Interviewer: The target is a DUF4279 domain-containing protein from Salinibacter: MPDDASNEPVRFGFSATLRVLCAADRHDEIETVTGLTPTHQHEHGDPGLLGRPWPKDLWVLESPLPRGAPLDKHLGGLWERVQPHQAFFRELAAEDGIDVDLFCGYRSDCAECGFEVQPEALEIVQALPIPLEVSVVFE

The starting nanobody, numbered sequentially along its chain, is: QVQLVESGGGMVQPGGSLRLSCAASGFSVRGSFMSWVRRAPGKGPEWVSLITLRGDTTIYADSVKGRFTISRDNAKNTLYLQMNSLKPEDTALYYCAREFFEGGELIDYWGQGTQVTVSS

Here is the predicted structure of the unmutated complex.
């Protein structure tokens, strides 16, 4: 709410999330075809911030690992779940009006730290193929 | 920390234009759900506009559709709201807001706002 400065503390470490944003009516199909339970979903028209209707369906699968786990483990874990259904996600990613990406967060209190990603952990990015976005914050 | 700092507000006559900016730090506007929200004097907050993810979807409240345009500049990590054909009812404190999902919950951060006043 604008009247309270509620900047939530962010945990240090890594996160990884597969995101599917669709024109309409696709989130039920994703679960039906794949059996994957999303971490979050909503349909177009569902109320969002201040009652604003969402303009598209959203389906999100977040790595369940703690933020302290290496990014490789987050990515590998998502790939294990997605790999049996890669043809389906590949078709979604190629379809007009559907955005699929892999969003990774990295928050660190070390100004000169980084991370390494082994080639196997990048299979999810290559197989679909989809953009990898990394949001980096040093504090 | 995540920070959102709005600017570009001011006084303008009806029919005029203003461009609001929201400078973001601690995250990328490119890959985020970003909104403009406003609060008129003595009223509750009203959502104004949304731009999603990589900017491929924009939507507007009916009250501003056709007059306001949300956009972003990825190189500057900045969100914009171009406001044309301003009316007295557009007078409000304007905020940018980021929505994201963490641990299955929808979480939002808000800036402190920039004042827009439309009067003769």
């Amino acid at each position: 709410m604008p009247d309270d400065a509620s900047n939530e503390p962010v945990r240090f470490g890594f996160s990884a999330t597969l995101r599917v944003l669709c024109a309409a009516d696709r989130h039920d199909e994703i679960e039906t075809v794949t059996g994957l339970t999303p971490t979050h979903q909503h349909e177009h028209g569902d109320p969002g911030l201040l009652g604003r209707p969402w303009p598209k369906d959203l389906w999100v699968l977040e790595s369940p690992l703690p933020r302290g786990a290496p990014l490789d483990k987050h990515l590998g874990g998502l790939w294990e779940r997605v790999q049996p259904h890669q043809a389906f996600f590949r078709e979604l990613a190629a379809e007009d009006g559907i955005d699929v990406d892999l969003f990774c967060g990295y928050r660190s209190d070390c100004a000169e730290c980084g991370f390494e990603v082994q080639p196997e952990a990048l299979e999810i990015v290559q197989a679909l193929p989809i953009p990898l976005e990394v949001s980096v914050v040093f504090e | 920390q995540v920070q959102l700092v709005e600017s570009g507000g001011g006084m303008v006559q009806p029919g005029g234009s203003l461009r609001l900016s929201c400078a973001a730090s601690g995250f990328s506007v490119r890959g985020s759900f970003m909104s403009w929200v406003r609060r008129a004097p003595g009223k509750g907050p009203e959502w104004v506009s949304l731009i999603t993810l990589r900017g491929d979807t924009t939507i507007y409240a009916d009250s501003v559709k056709g007059r306001f345009t949300i956009s972003r500049d990825n190189a500057k990590n900045t969100l914009y709201l171009q406001m044309n054909s301003l009316k007295p009812e557009d007078t409000a404190l304007y905020y940018c807001a980021r929505e994201f999902f963490e641990g299955g919950e929808l979480i939002d951060y808000w800036g402190q706002g920039t004042q827009v006043t439309v009067s003769s």

Designer: Every structure and binding outcome here is computed rather than measured.

Interviewer: The first mutant makes the binder substitutions E99I and Y109R. E99, in CDR3, touches target L49 and forms a salt bridge with target R52, while Y109 has no steady partner. What happens?

Designer: The pair is predicted to impair binding, so the starting design remains our template. I99 touches target L49 and W54, but the bridge disappears and the pose shifts. R109 finds no steady partner. The lost charge pairing is a plausible cause, though neither substitution is isolated.

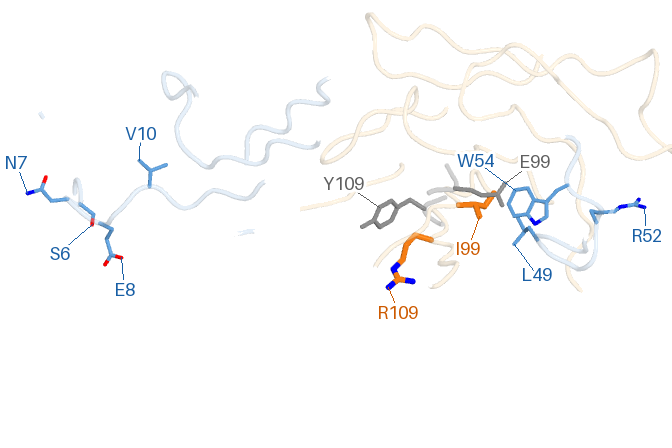
E99I and Y109R with target L49, R52 and W54, showing old side chains in gray, new ones in orange and target residues in blue. Dashes in these pictures mark polar contacts in a single prediction; only those that persist from model to model count as bonds in the text.

Interviewer: What about G31S with L50Y? Binder G31 hydrogen-bonds through its backbone to target R19, and binder L50 rests against target R52 and P55.

Designer: A large predicted loss. The mutant cannot be placed reliably on the target, leaving no contacts to explain why.

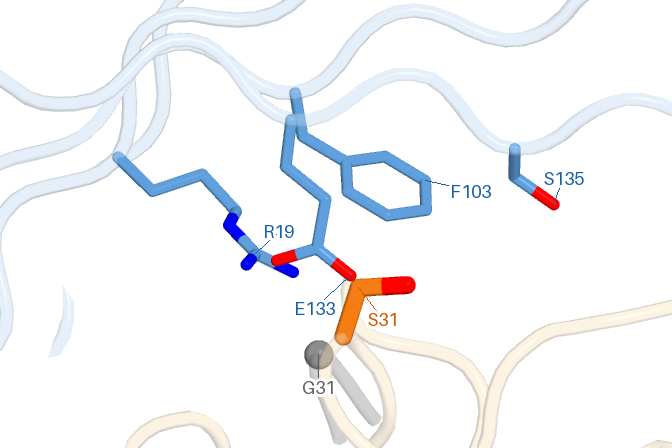
G31S laid onto the template's pose, near target R19 and E133.

Interviewer: Suppose L50Y comes with E102I and G103F. In CDR3, E102 forms a salt bridge with target R67, and the G103 backbone bonds to target E62.

Designer: Predicted binding is about the same, and the template stays. Y50 adds target W54, and I102 touches target G105. The new phenylalanine meets target F14, S15, R67 and R107, with backbone bonds to E62 and R67. Added packing may offset the lost salt bridge.

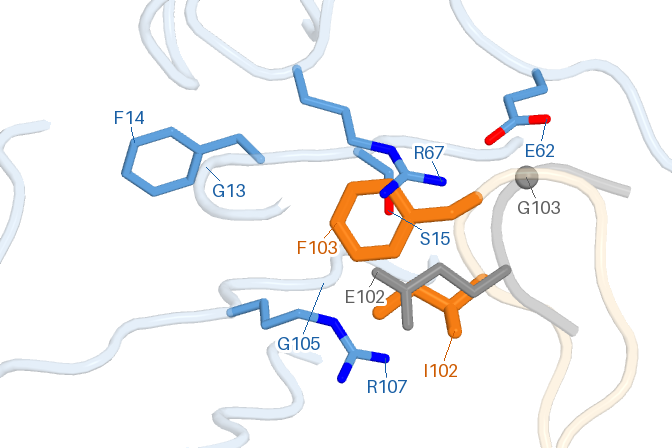
G103F and E102I near target F14, R67 and R107, with the old binder laid onto the new pose.

Interviewer: And F27V, L50D and E99R? Binder F27 grazes target S135, while binder L50 and E99 both contact target R52.

Designer: They are predicted to impair binding severely, and no dependable pose emerges. Arginine at 99 would face target R52 with a like charge, but the other substitutions may contribute too.

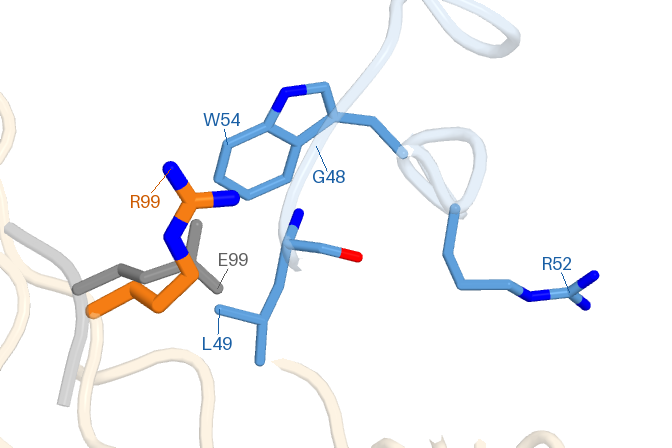
E99R with target L49, R52 and W54.

Interviewer: How do G26W, L50Y and G55S fare? Binder G26 brushes target S135, binder L50 lies on target R52 and P55, and G55 has no steady contact.

Designer: They bring a predicted gain, and this mutant becomes the template. W26 packs against target V136, and their backbones hydrogen-bond. Y50 spans target R52, W54 and P55, while S55 bonds to target K56 and D99. Binder R54 loses its bridge to target D99 and now touches D101. Broader packing and new hydrogen bonds could both help, but no single substitution can take the credit.

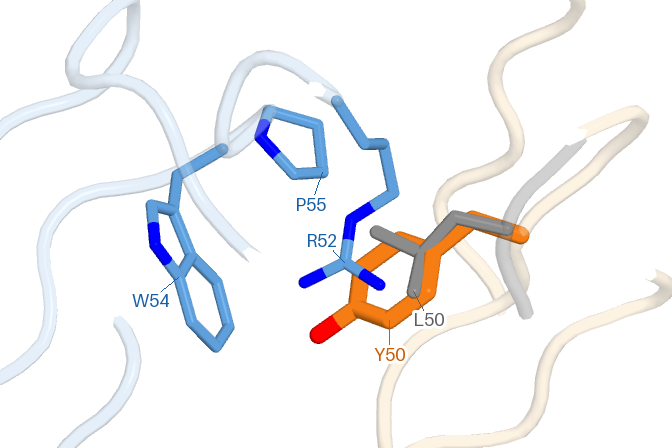
L50Y with target R52, W54 and P55.

Interviewer: Then W26G, G31S and D108A? On the binder, W26 holds target V136, G31 bonds to target R19, and D108 only skims target L49.

Designer: Predicted binding is essentially unchanged, so none is kept. G26 retains the backbone bond, suggesting that it needs no tryptophan. S31 adds a hydrogen bond to target E133, and A108 rests on L49. S31 and Y50 coexist here, so their earlier loss as a pair seems to depend on context.

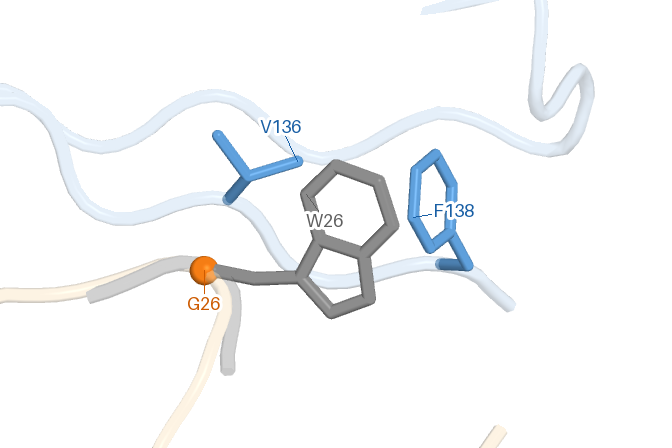
W26G with target V136 and F138.

Interviewer: What of T52F and R54N in CDR2? T52 touches target L21 and P55. R54 forms salt bridges with target D101 and E133, close to the target's positive R19.

Designer: The predicted loss is large, with no trustworthy pose. Phenylalanine may crowd the threonine's space, and asparagine cannot form those bridges, but the effects cannot be separated.

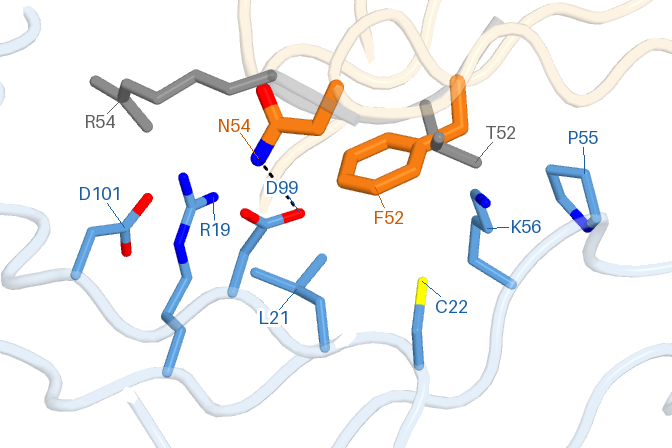
R54N and T52F with target R19, L21, P55 and D101.

Interviewer: And T57G alone? That binder threonine lies against target P55 and K56.

Designer: It is predicted to impair binding sharply. No reliable complex is modelled, so I can only infer that removing the side chain costs contact with K56 or makes CDR2 too flexible.

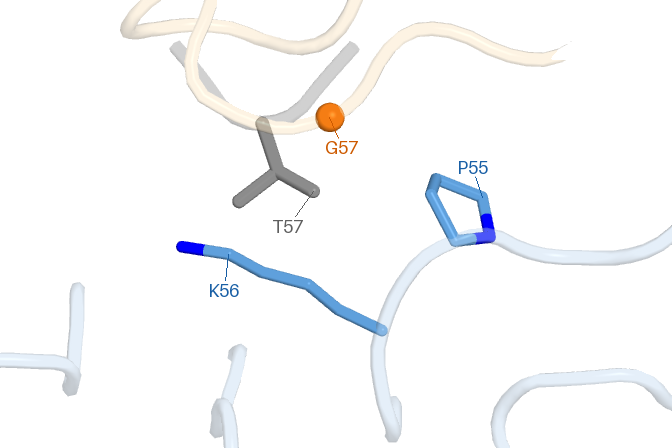
T57G with target P55 and K56.

Interviewer: How about T52Y with L53N? Binder T52 sits by target L21 and P55, and binder L53 touches target R19, L21 and D99.

Designer: That gives a predicted loss. Y52 keeps its neighbours and bonds to the backbone of target K56. N53 bonds to D99 but gives up the leucine's packing, and binder S55 loses its own bonds to D99. The new interactions may not repay those displaced.

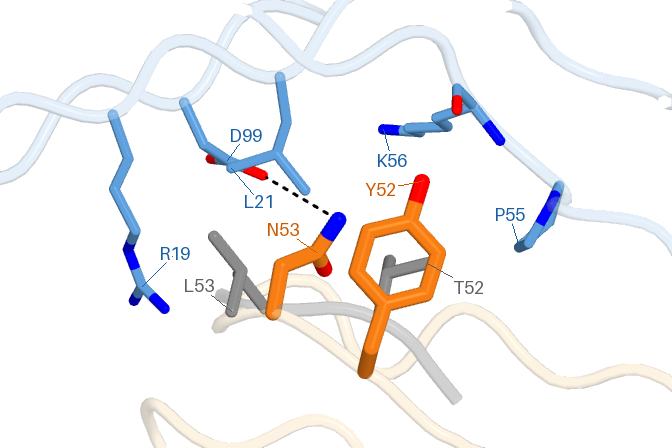
T52Y and L53N with target L21, K56 and D99.

Interviewer: What does T57D do to the threonine's site beside target P55 and K56?

Designer: It is predicted to improve binding and joins the template. Binder D57 gives up P55 but forms a salt bridge with K56. As the only substitution, it earns the credit, probably because its negative charge complements the lysine.

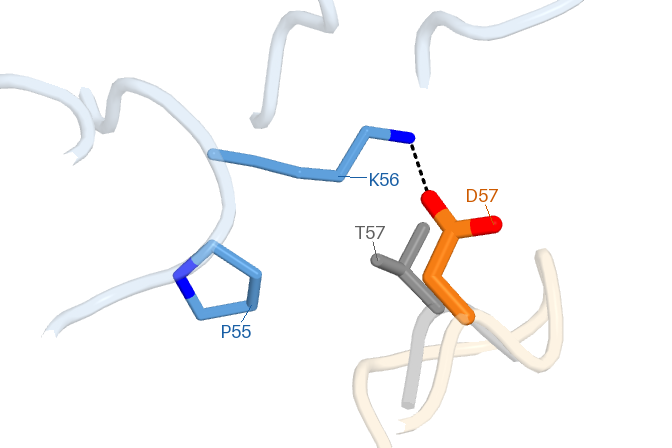
T57D with target P55 and K56.

Interviewer: Now take T52Y with D57E. Binder T52 touches target L21, and binder D57 has that bridge to K56.

Designer: A large loss is predicted. Y52 reaches target L21, W54, P55 and K56 and bonds to H42, yet E57 loses the bridge and binder F33 leaves L21. Glutamate's extra length may misplace the charge. Every mutant with an aromatic residue at 52 also fares worse, hinting at crowding, though each carries another substitution.

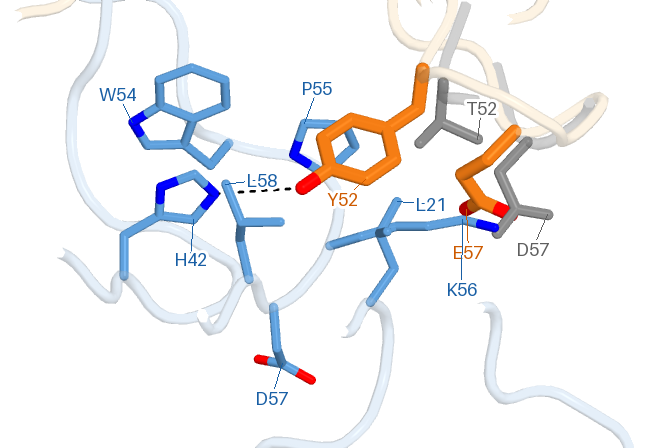
T52Y and D57E with target L21, H42, W54 and K56.

Interviewer: What about F100L? This CDR3 phenylalanine rests against target F103.

Designer: That substitution is predicted to impair binding greatly. L100 has no steady contact, and binder Q1, L106 and D108 lose contacts too. Leucine is still hydrophobic, so the ring's reach and shape probably matter, perhaps also in supporting the loop.

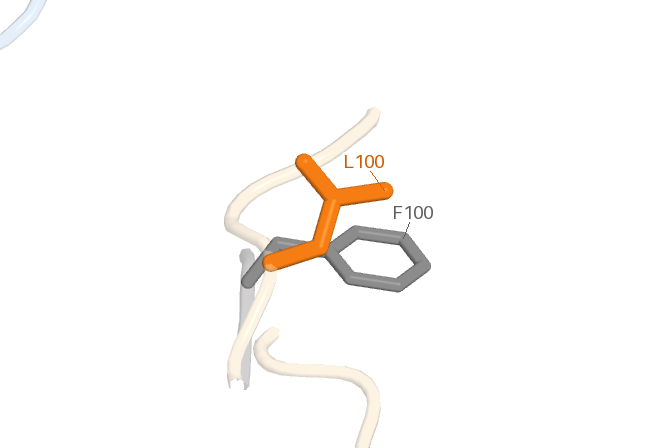
F100L with the old binder laid onto the new pose and no target residue close enough to draw.

Interviewer: And F100Y, G104R and Y109L together? Binder F100 meets target F103, G104 lightly touches target T39 and E62, and Y109 now bonds to target R107 and lies on V137.

Designer: The result is a large predicted loss. Y100 still meets F103 and R104 pairs with target E8, but L109 has no steady partner. The pose shifts, and binder W26 loses its hold on target V136. Disruption along that strand may explain the loss, which cannot be pinned on one substitution.

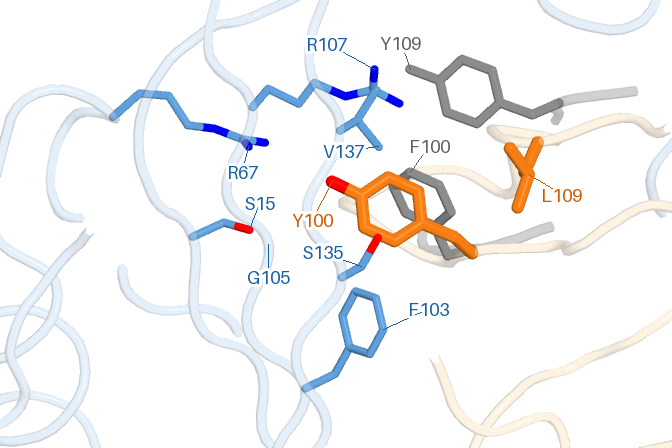
F100Y and Y109L with target F103, R107, S135 and V137.

Interviewer: How does E102Y fare? Binder E102 forms salt bridges with target R67 and R107 and a hydrogen bond with S15.

Designer: It is predicted to impair binding. Y102 merely leans on R107, and neighbouring binder F101 loses target H42 and W54. A neutral ring seems a poor replacement for an acid between two arginines.

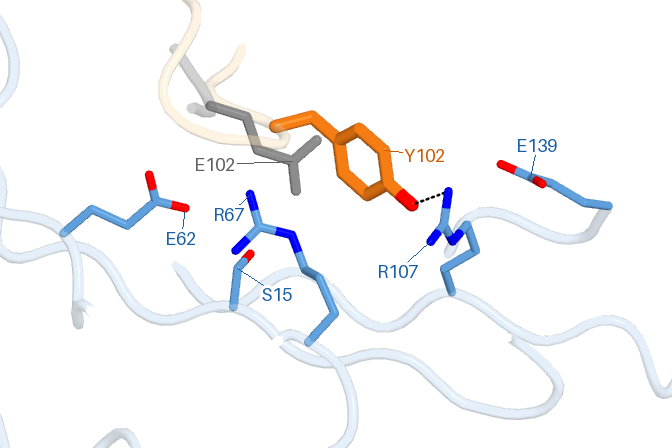
E102Y with target S15, R67 and R107.

Interviewer: What about R54Y with D108S? Binder R54 pairs with target D101 and E133 near R19, and binder D108 touches target L49.

Designer: This mutant shows a predicted gain and becomes the template. Y54 packs along target D99, D101, P131 and E133, hydrogen-bonding to D101 and E133, while S108 keeps L49. Tyrosine may preserve polar bonding while relieving repulsion from R19, although D108S could contribute as well.

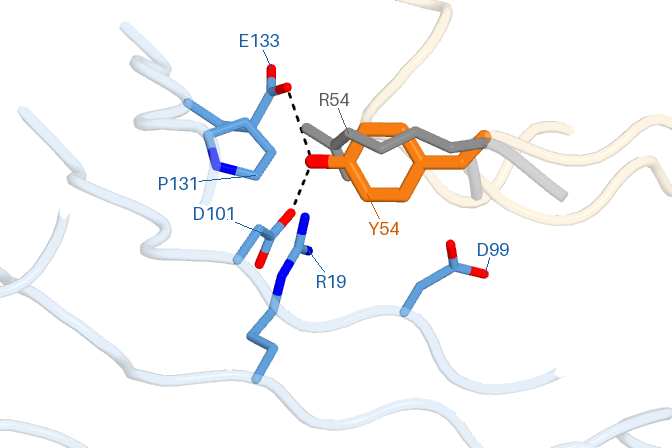
R54Y with target R19, D101, P131 and E133.

Interviewer: Which design comes out best overall?

Designer: The one carrying G26W, L50Y, R54Y, G55S, T57D and D108S. Its interface is confidently modelled, and it is predicted to bind far better than the start: QVQLVESGGGMVQPGGSLRLSCAASWFSVRGSFMSWVRRAPGKGPEWVSYITLYSDDTIYADSVKGRFTISRDNAKNTLYLQMNSLKPEDTALYYCAREFFEGGELISYWGQGTQVTVSS

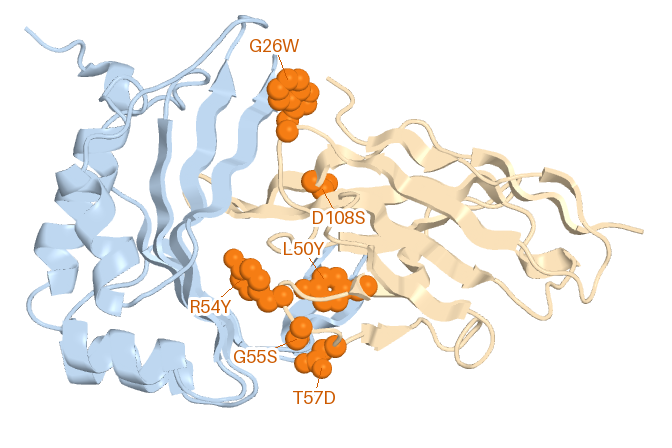
The whole final complex, with the target pale blue, the binder pale orange and side chains that differ from the start as orange spheres.

Interviewer: So what does this target want from a binder?

Designer: The predictions favor acids facing its positive residues: binder D57 at target K56, E99 at target R52, and E102 between target R67 and R107. Single substitutions support this at 57 and 102.

They also favor well-placed aromatic rings, most clearly binder F100 against target F103. Binder F101 covers target H40, H42, W54 and L58, while Y50 spans target R52, W54 and P55. Binder Y54 and Y109 combine packing with hydrogen bonds. Around these, the binder's hydrophobic V37, P45, W47 and W110 surround target L50, and its backbone at 26, 31 and 103 bonds to target V136, R19 and E62, respectively.

On the binder, the predictions argue against glycine at 57, leucine at 100 and tyrosine at 102. With less certainty, because those substitutions come in combinations, they favor keeping 52 small, 53 hydrophobic, 99 acidic and 109 tyrosine, and prefer aspartate to glutamate at 57.